A proline in a surface loop was the landmark of this site on the target, a bacterial 8-oxo-dGTP diphosphatase. Its ring offered a small nonpolar surface among many charged side chains.

Target sequence: MREVVGAAVVRGGAVLACRRTAPPEAAGRWEFPGGKVESGETPEAALTREVVEELGCTVVVEHWLDGAAAIGGSHRLRVAVVRLDEGEPRPVEHDAVRWLGADQLDEVDWLEPDRPFLAELAEVLRQDRGDRRDR

Starting minibinder: GIEELKELIEEADNAPEEEEDEVYARLAKKFLSLSKNGELTEEQRRELFDEIHVPIIHYEKNQ

This is the structural model for those sequences.
């Protein structure tokens, strides 16, 4: 199984979702930014590289969400909670980004492989909102 | 048609890394052709894309 990683960028009790433009079969569907882990690359390095490529900002990996989701017969997706390090997300190929709170995750049409992570992510988002002292 | 697409999916699942570019390109081209020609229902397009989106995205990045 080849490894694929997705970045759940969390800020202020919300996660960043990115809307695809291509191919036409996926236009308007939403995903975590990310991609394949390359040979000789750690999963964390792959996340950072993909976020720079797709959003023009850097992130730090905080922790991995539990489990993995199959993508077809040969790939496995893992999703990590990450925090913005430098820059603001600016989509390069996605046509929209949206910050979704825990109760808003079902408002967008996620790719199916992302959906298994949403329940645990919602709990992370609720705790993030409740733990902040600067709000 | 769809039978050839199923064969390409299996071939892609078993492809060694050095052959991915060629196999993924053939898979992606077949999927996109069937989709464009109206040979897939909306449900099939959605389900197949979710299954094979990694090869498709790989092909598109290499264009």
């Amino acid at each position: 199984m080849r490894e694929v990683v997705g970045a759940a960028v969390v800020r202020g009790g919300a996660v960043l979702a990115c809307r695809r433009t291509a191919p036409p079969e996926a236009a308007g569907r939403w995903e975590f930014p990310g991609g394949k882990v390359e040979s000789g690359e750690t999963p964390e390095a792959a996340l950072t590289r993909e976020v720079v490529e797709e959003l023009g900002c850097t992130v730090v990996v905080e922790h991995w969400l539990d489990g993995a989701a199959a993508i077809g017969g040969s790939h496995r997706l893992r999703v990590a909670v990450v925090r913005l390090d430098e820059g603001e997300p600016r989509p390069v190929e996605h046509d929209a980004v949206r910050w979704l709170g825990a109760d808003q995750l079902d408002e967008v049409d996620w790719l199916e492989p992302d959906r298994p992570f949403l329940a645990e992510l919602a709990e992370v988002l609720r705790q993030d909102r409740g733990d902040r002292r600067d709000r | 048609g769809i039978e050839e697409l199923k064969e390409l999916i299996e071939e892609a699942d078993n492809a060694p890394e050095e052959e991915e570019d060629e196999v993924y390109a053939r898979l992606a081209k077949k999927f996109l052709s069937l989709s464009k020609n109206g040979e897939l229902t909306e449900e099939q397009r959605r389900e197949l894309f979710d299954e094979i989106h990694v090869p498709i995205i790989h092909y598109e990045k290499n264009q």

The 63-residue binder had three helices, and the third supplied most of the interface. All structures and binding outcomes here were predicted by computer, and none was measured. Each round edited the binder, working from the best design so far.

Round 1 put proline in place of Val54 and phenylalanine in place of Ile56, both in helix 3. Val54 had nestled against target Lys36, Ile71 and His75, while Ile56 had grazed target Pro23. With these edits included, the binder was predicted to fall far behind the starting design. No reliable pose emerged. Proline, which lacks a backbone amide hydrogen, may have disrupted the helix, though neither edit was tested alone.

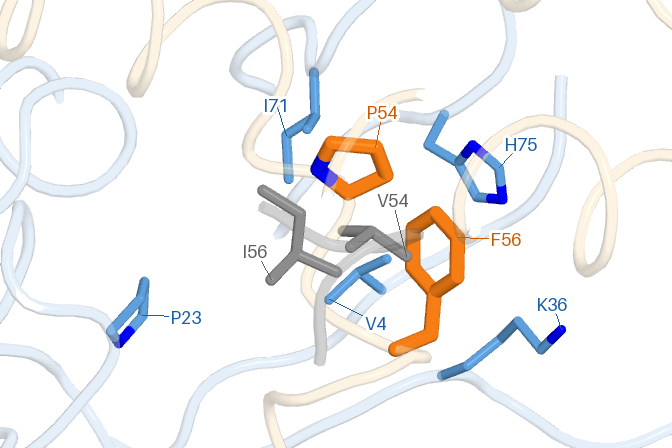
Proline at 54 and phenylalanine at 56 near target Pro23, Lys36, Ile71 and His75, with old side chains gray, new ones orange and target residues blue. These views use one predicted model apiece and draw its polar contacts as dashes; the text counts only contacts that most of the models share.

Round 2 tried asparagine in place of Phe31 in helix 2 and tryptophan in place of His53 in helix 3. The old rings had touched target Glu25 and Ile71, respectively. Predicted binding deteriorated sharply, and the binder's placement became uncertain. Tryptophan may have been too bulky, or asparagine too small and polar.

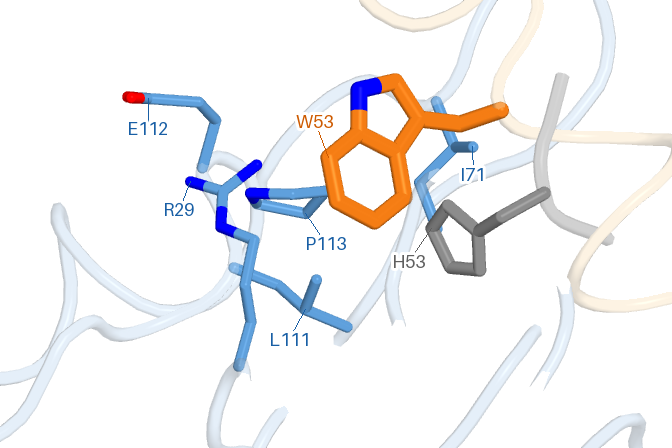
Tryptophan at 53, with target Ile71, Leu111 and Pro113.

Round 3 put alanine in place of Ser35, a helix 2 residue hydrogen-bonded to target Glu25. According to the prediction, this variant bound far worse than the starting design. Alanine, having no hydroxyl, lost the bond and scarcely reached Glu25. Binder Phe49 and Asp50 also lost contacts along target Leu111 to Pro113, suggesting that serine had helped seat the wider interface.

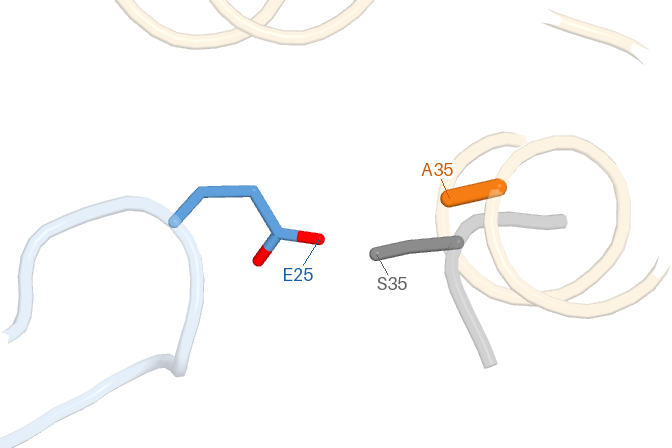
Alanine at 35 beside target Glu25.

Round 4 combined leucine in place of Asp13, asparagine in place of Arg46, valine in place of Asp50 and tryptophan in place of Glu60. Asp13, in helix 1, had hydrogen-bonded to target Ser74. In helix 3, Arg46 had formed salt bridges with target Asp109 and Glu112, Asp50 had paired with target Arg29, and Glu60 had touched target Pro23. Together, the edits appeared strongly to disfavor modelled binding. No dependable pose remained, perhaps because complementary charges were removed.

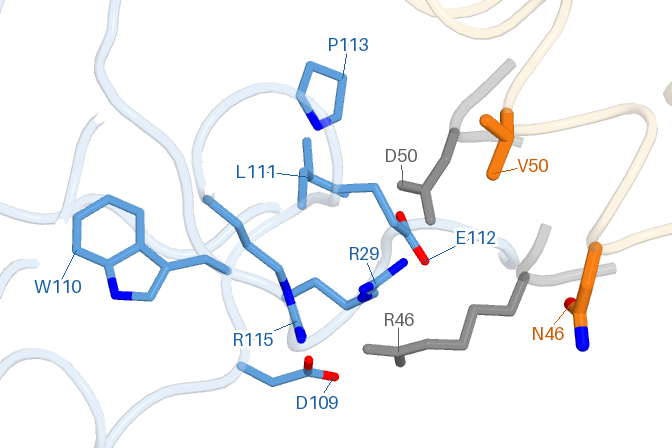
Valine at 50 and asparagine at 46, with target Arg29, Asp109 and Glu112.

Round 5 introduced glutamate in place of Asp13, valine in place of Ala15, isoleucine in place of His53 and leucine in place of Glu60. The originals had contacted target Ser74, Arg2, Ile71 and Pro23, respectively, with the loop residue Ala15 bonding through its backbone. The calculation suggested much poorer binding. Without a trustworthy structure, no single cause could be identified.

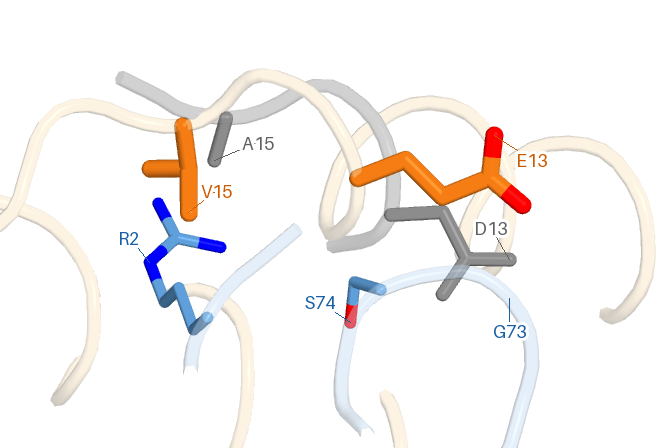
Glutamate at 13 and valine at 15, with target Arg2, Gly73 and Ser74.

Round 6 put leucine in place of Ala15, aspartate in place of Glu20, threonine in place of Arg45 and glycine in place of Arg46. Glu20, in helix 2, had formed salt bridges with target Lys36 and Arg2, the partner of Ala15. The binder arginines had reached target Glu25 and Asp109. With this set, the binder was expected to underperform the starting design by a wide margin. Its pose was unresolved. Shorter side chains may have missed their partners, and glycine may have loosened helix 3.

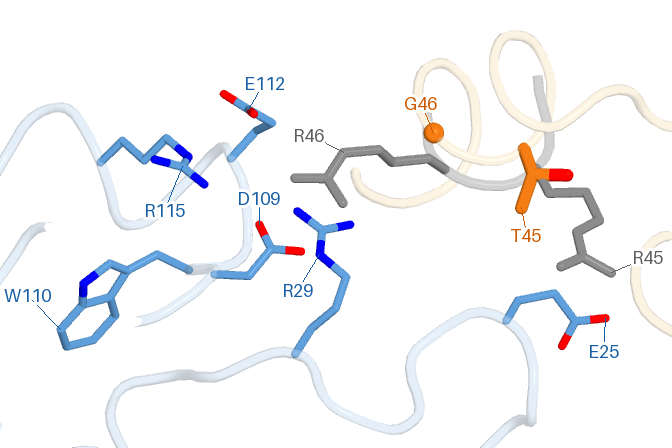
Glycine at 46 and threonine at 45, overlaid on the earlier pose near target Glu25, Arg29 and Asp109.

Round 7 edited helix 3, with lysine in place of Arg45 and tyrosine in place of Arg46, His53 and Lys61. Their target partners had included Glu25, Asp109, Ile71 and Glu50, in that order. Computed binding deteriorated greatly, with no clear pose. Losing the salt bridges of binder Arg46 and Lys61 was one plausible cause.

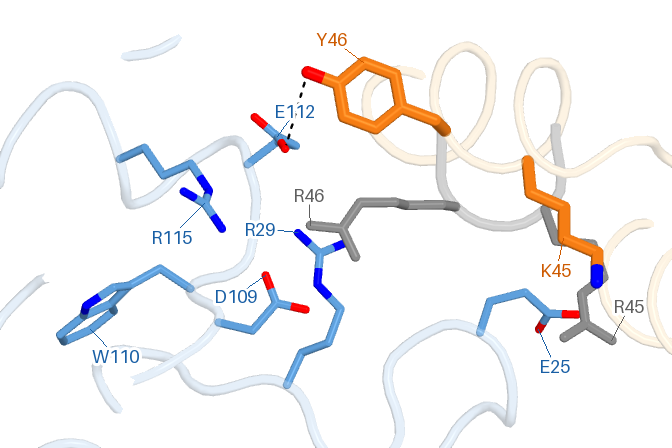
Tyrosine at 46 and lysine at 45, with target Glu25, Asp109 and Glu112.

Round 8 tried phenylalanine in place of Leu32, asparagine in place of Glu51, arginine in place of Glu60 and histidine in place of Lys61. Leu32 and Glu60 had lain by target Pro23, the Glu51 backbone had bonded to target Gly72, and Lys61 had paired with target Glu50. The model had this variant binding far worse than the starting design. It gave no firm contacts to explain why.

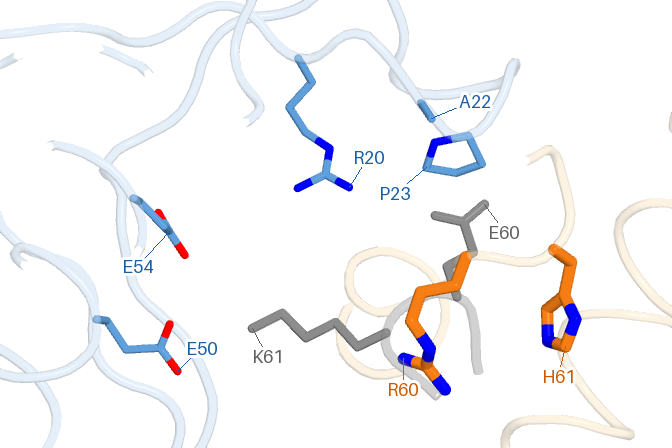
Arginine at 60 and histidine at 61, with target Arg20, Pro23 and Glu50.

Round 9 brought lysine in place of Glu10, tyrosine in place of His53, isoleucine in place of Val54 and tyrosine in place of His58. Glu10 had lacked a steady partner, His53 and Val54 had shared target Ile71, and His58 had hydrogen-bonded to target Lys36. As a group, the edits weighed heavily against predicted binding. The binder found no settled position, possibly because larger side chains crowded one face of helix 3.

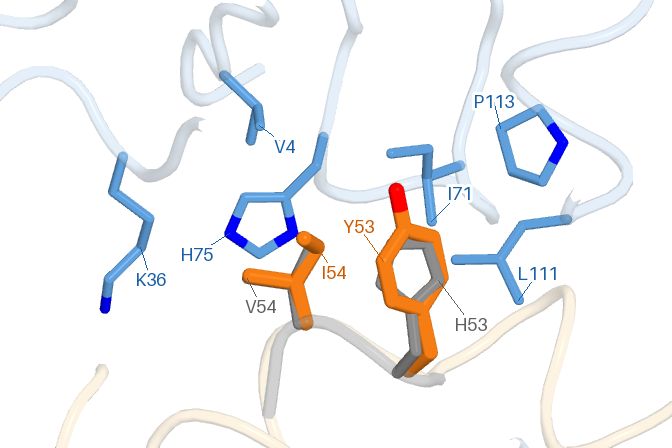
Isoleucine at 54 and tyrosine at 53, with target Lys36, Ile71 and His75.

Round 10 put tyrosine in place of Glu51, whose backbone in helix 3 had hydrogen-bonded to that of target Gly72. The calculation suggested better binding than for the starting design. Tyrosine kept that bond, lay against Gly72 and bonded to the backbone of target Gly73, although binder Asp13 lost hold of target Ser74. Glycines leave their backbone exposed, which probably suited a flat ring. This became the best design so far.

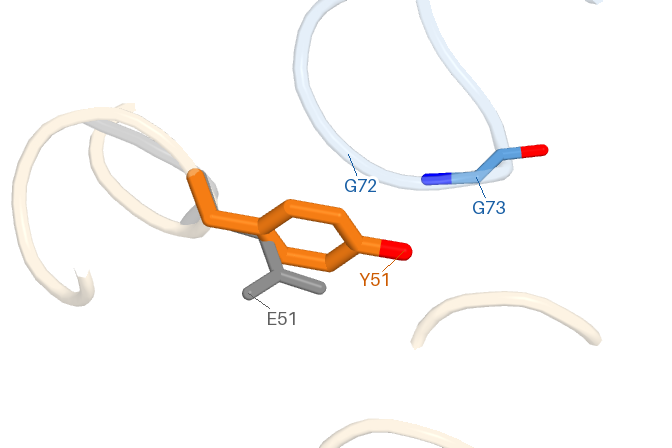
Tyrosine at 51, with target Gly72 and Gly73.

Round 11 used tryptophan in place of Pro16, leucine in place of Tyr24, and tyrosine in place of both Glu20 and Leu32. Pro16 had brushed target Arg2, Tyr24 and Glu20 had made polar contacts with it, and Leu32 had rested on target Pro23. With these edits, the binder was predicted to trail the best design so far badly. No convincing pose formed, perhaps because Arg2 had lost polar partners.

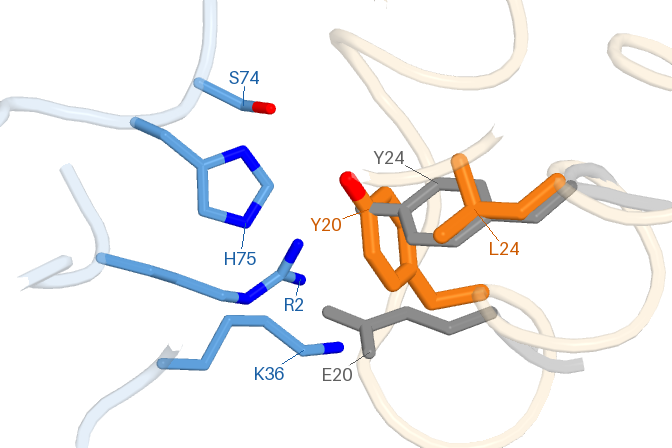
Tyrosine at 20 and leucine at 24, overlaid on the earlier pose near target Arg2, Lys36 and His75.

Round 12 again put alanine in place of Ser35, the hydrogen-bond partner of target Glu25, now with binder Tyr51 present. Predicted binding deteriorated, though less steeply than in round 3. Alanine stayed against Glu25 and the other contacts held, so the missing hydrogen bond probably explained the cost.

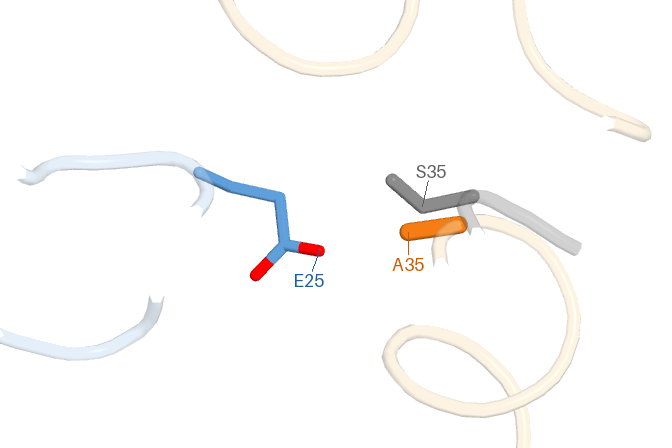
Alanine at 35, with target Glu25.

Round 13 paired tyrosine in place of Phe31 with leucine in place of Glu60. The old residues had leaned on target Glu25 and Pro23, respectively. According to the prediction, this variant bound better than the best design so far, and both edits were carried forward. Each new residue kept the same partner. Nonpolar leucine may have suited the proline ring better than glutamate, but the contacts did not show which edit helped.

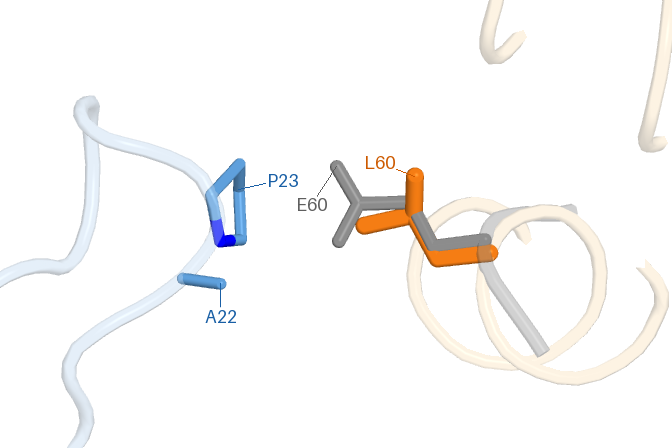
Leucine at 60, with target Ala22 and Pro23.

Round 14 put arginine in place of Glu17 and Tyr51, aspartate in place of Glu20 and serine in place of Leu60. Glu17 had hydrogen-bonded to target Ser39, Tyr51 had covered target Gly72, Glu20 had bridged to target Arg2 and Lys36, and Leu60 had touched target Pro23. Collectively, the edits appeared highly unfavorable to modelled binding. The pose was uncertain, and lost packing or a shorter acid could each have contributed.

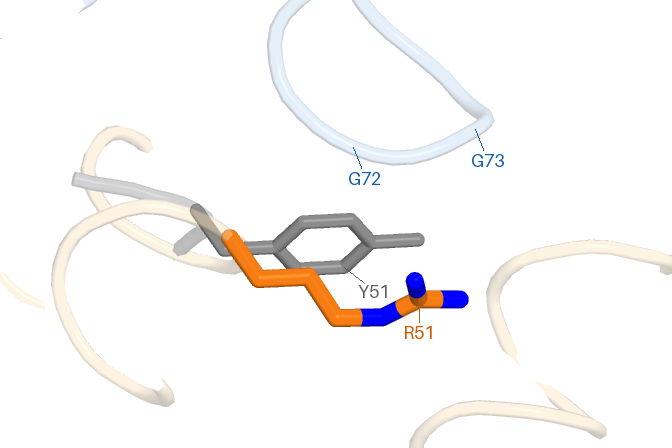
Arginine at 51, with target Gly72 and Gly73.

Round 15 tried leucine in place of Ala15, which had only skimmed target Arg2, and glutamine in place of Glu20, which had paired with target Arg2 and Lys36. The calculation pointed to much poorer binding and gave no reliable pose. Glutamine has glutamate's length without its charge, so lost salt bridges were a reasonable suspect, as was leucine's bulk.

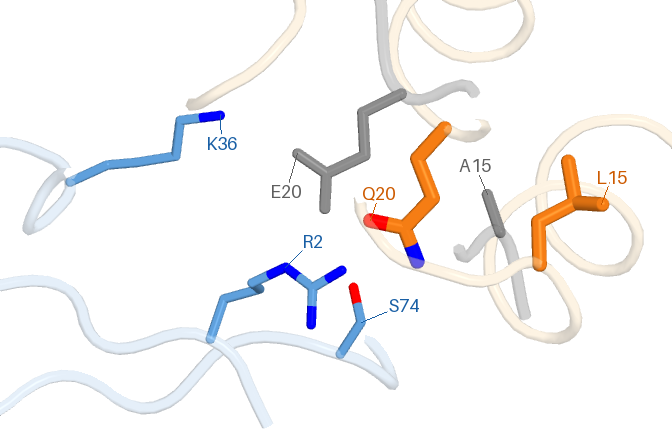
Glutamine at 20 and leucine at 15, overlaid on the earlier pose near target Arg2 and Lys36.

Round 16 introduced asparagine in place of Leu32 and Arg46, glutamine in place of His58 and valine in place of Leu60. The leucines had touched target Pro23, Arg46 had paired with target Asp109, and His58 had bonded to target Lys36. Carrying these edits, the binder was expected to fall far short of the best design so far. It could not be placed with confidence, possibly reflecting the loss of both nonpolar contact and a salt bridge.

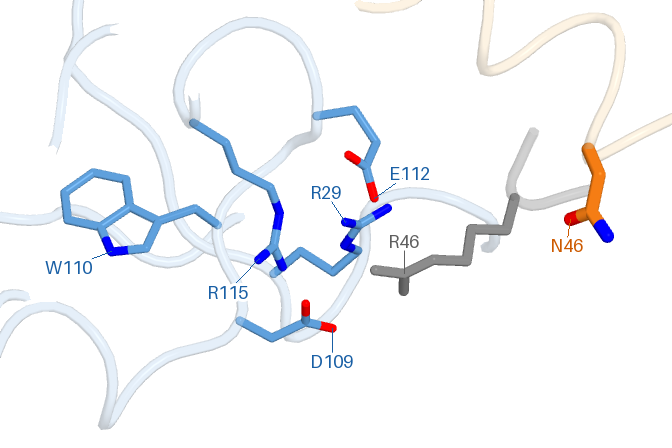
Asparagine at 46, with target Arg29, Asp109 and Arg115.

Round 17 combined alanine in place of Ser35, lysine in place of Glu43, tyrosine in place of His53 and aspartate in place of Ile57. Ser35 had bonded to target Glu25. In helix 3, Glu43 had made no steady contact, His53 had sat among target Ile71, Leu111 and Pro113, and Ile57 had touched target Arg20. Predicted binding improved, and all four edits were kept.

Asp57 formed a salt bridge with target Arg20, Tyr53 retained histidine's neighbors, Ala35 touched target Glu25, and Lys43 remained unengaged. Binder Arg45, Phe49 and Ile56 gained contacts with target Glu25, Arg20 and Pro23, respectively, while binder Tyr31 left Glu25. The new charge pair may have helped offset the missing serine, but this round could not apportion credit.

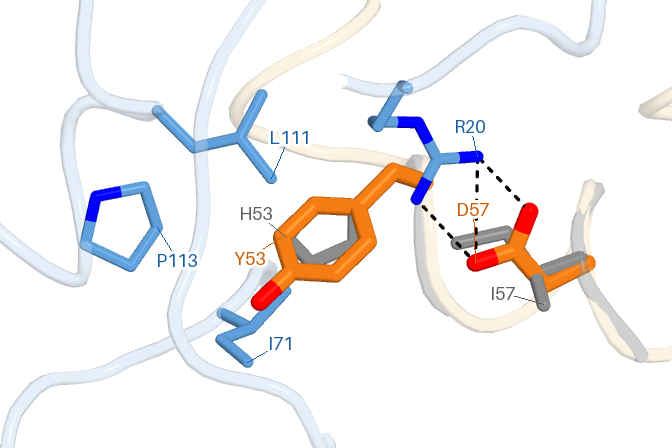
Tyrosine at 53 and aspartate at 57, with target Arg20, Ile71, Leu111 and Pro113.

Round 18 put phenylalanine in place of Asp57, the salt-bridge partner of target Arg20. The model had this variant binding far worse than the best design so far. The ring lay against target Arg20, Pro23 and Ala26, but binder Leu32, Ala35 and Arg45 lost contacts with target Pro23 or Glu25. Added packing apparently could not replace the charge pair.

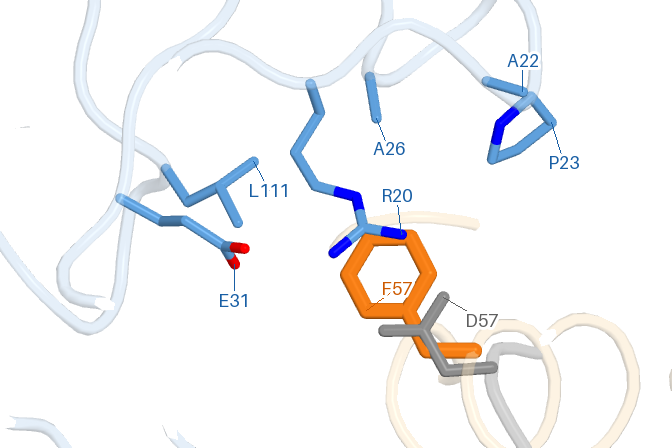
Phenylalanine at 57, with target Arg20, Pro23 and Ala26.

Round 19 put valine in place of Glu17, a helix 2 residue that by then only grazed target Arg2. Taken on its own, the edit appeared neutral for predicted binding, and it was not kept. Valine made equally faint contact, suggesting a peripheral position.

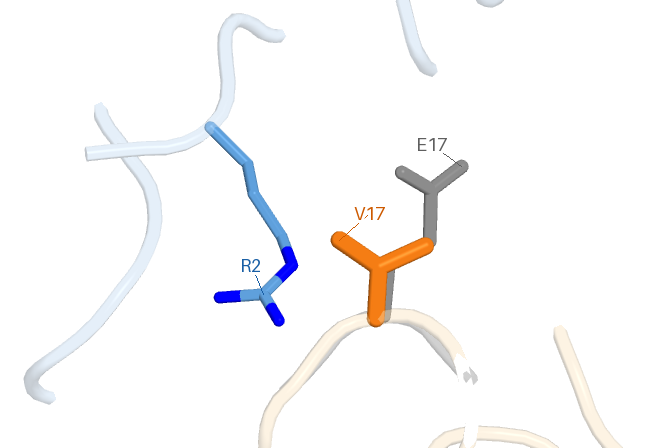
Valine at 17, with target Arg2.

The best design overall came from round 17, with a confidently modelled interface and far better predicted binding than the start. It carried Tyr31, Ala35, Lys43, Tyr51, Tyr53, Asp57 and Leu60.

Final sequence: GIEELKELIEEADNAPEEEEDEVYARLAKKYLSLAKNGELTEKQRRELFDYIYVPIDHYLKNQ

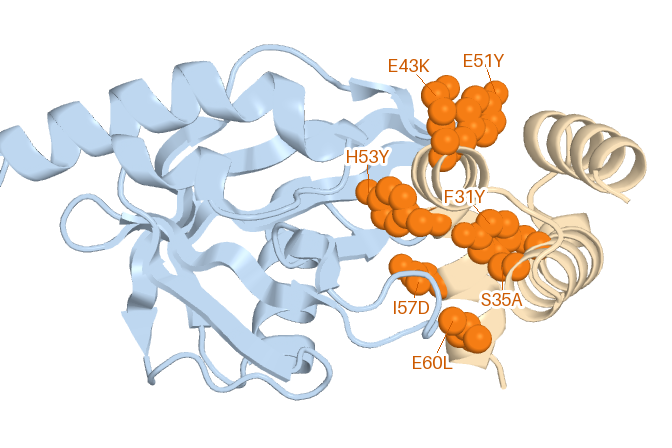
The final complex, with the target pale blue, the binder pale orange and side chains that differ from the start as orange spheres.

The predictions favored a binder that answered the target's charges: Asp57 for target Arg20, Asp50 for target Arg29, Arg46 for target Asp109, and Glu20 for target Arg2 and Lys36. Helix 3 also carried most of the packing, with tyrosine at 51 on the target's glycine loop, aromatic rings at 49 and 53 by target Leu111, and compact valine at 54 against target Ile71 and His75. Leucines at 32 and 60 met target Pro23. Single edits supported the choices at 51 and 57, whereas the rest depended on modelled contacts and grouped edits.

The predictions disfavored a bulky nonpolar ring at 57, removal of the hydroxyl at 35 on its own, and combinations that stripped salt bridges or put proline or glycine into helix 3.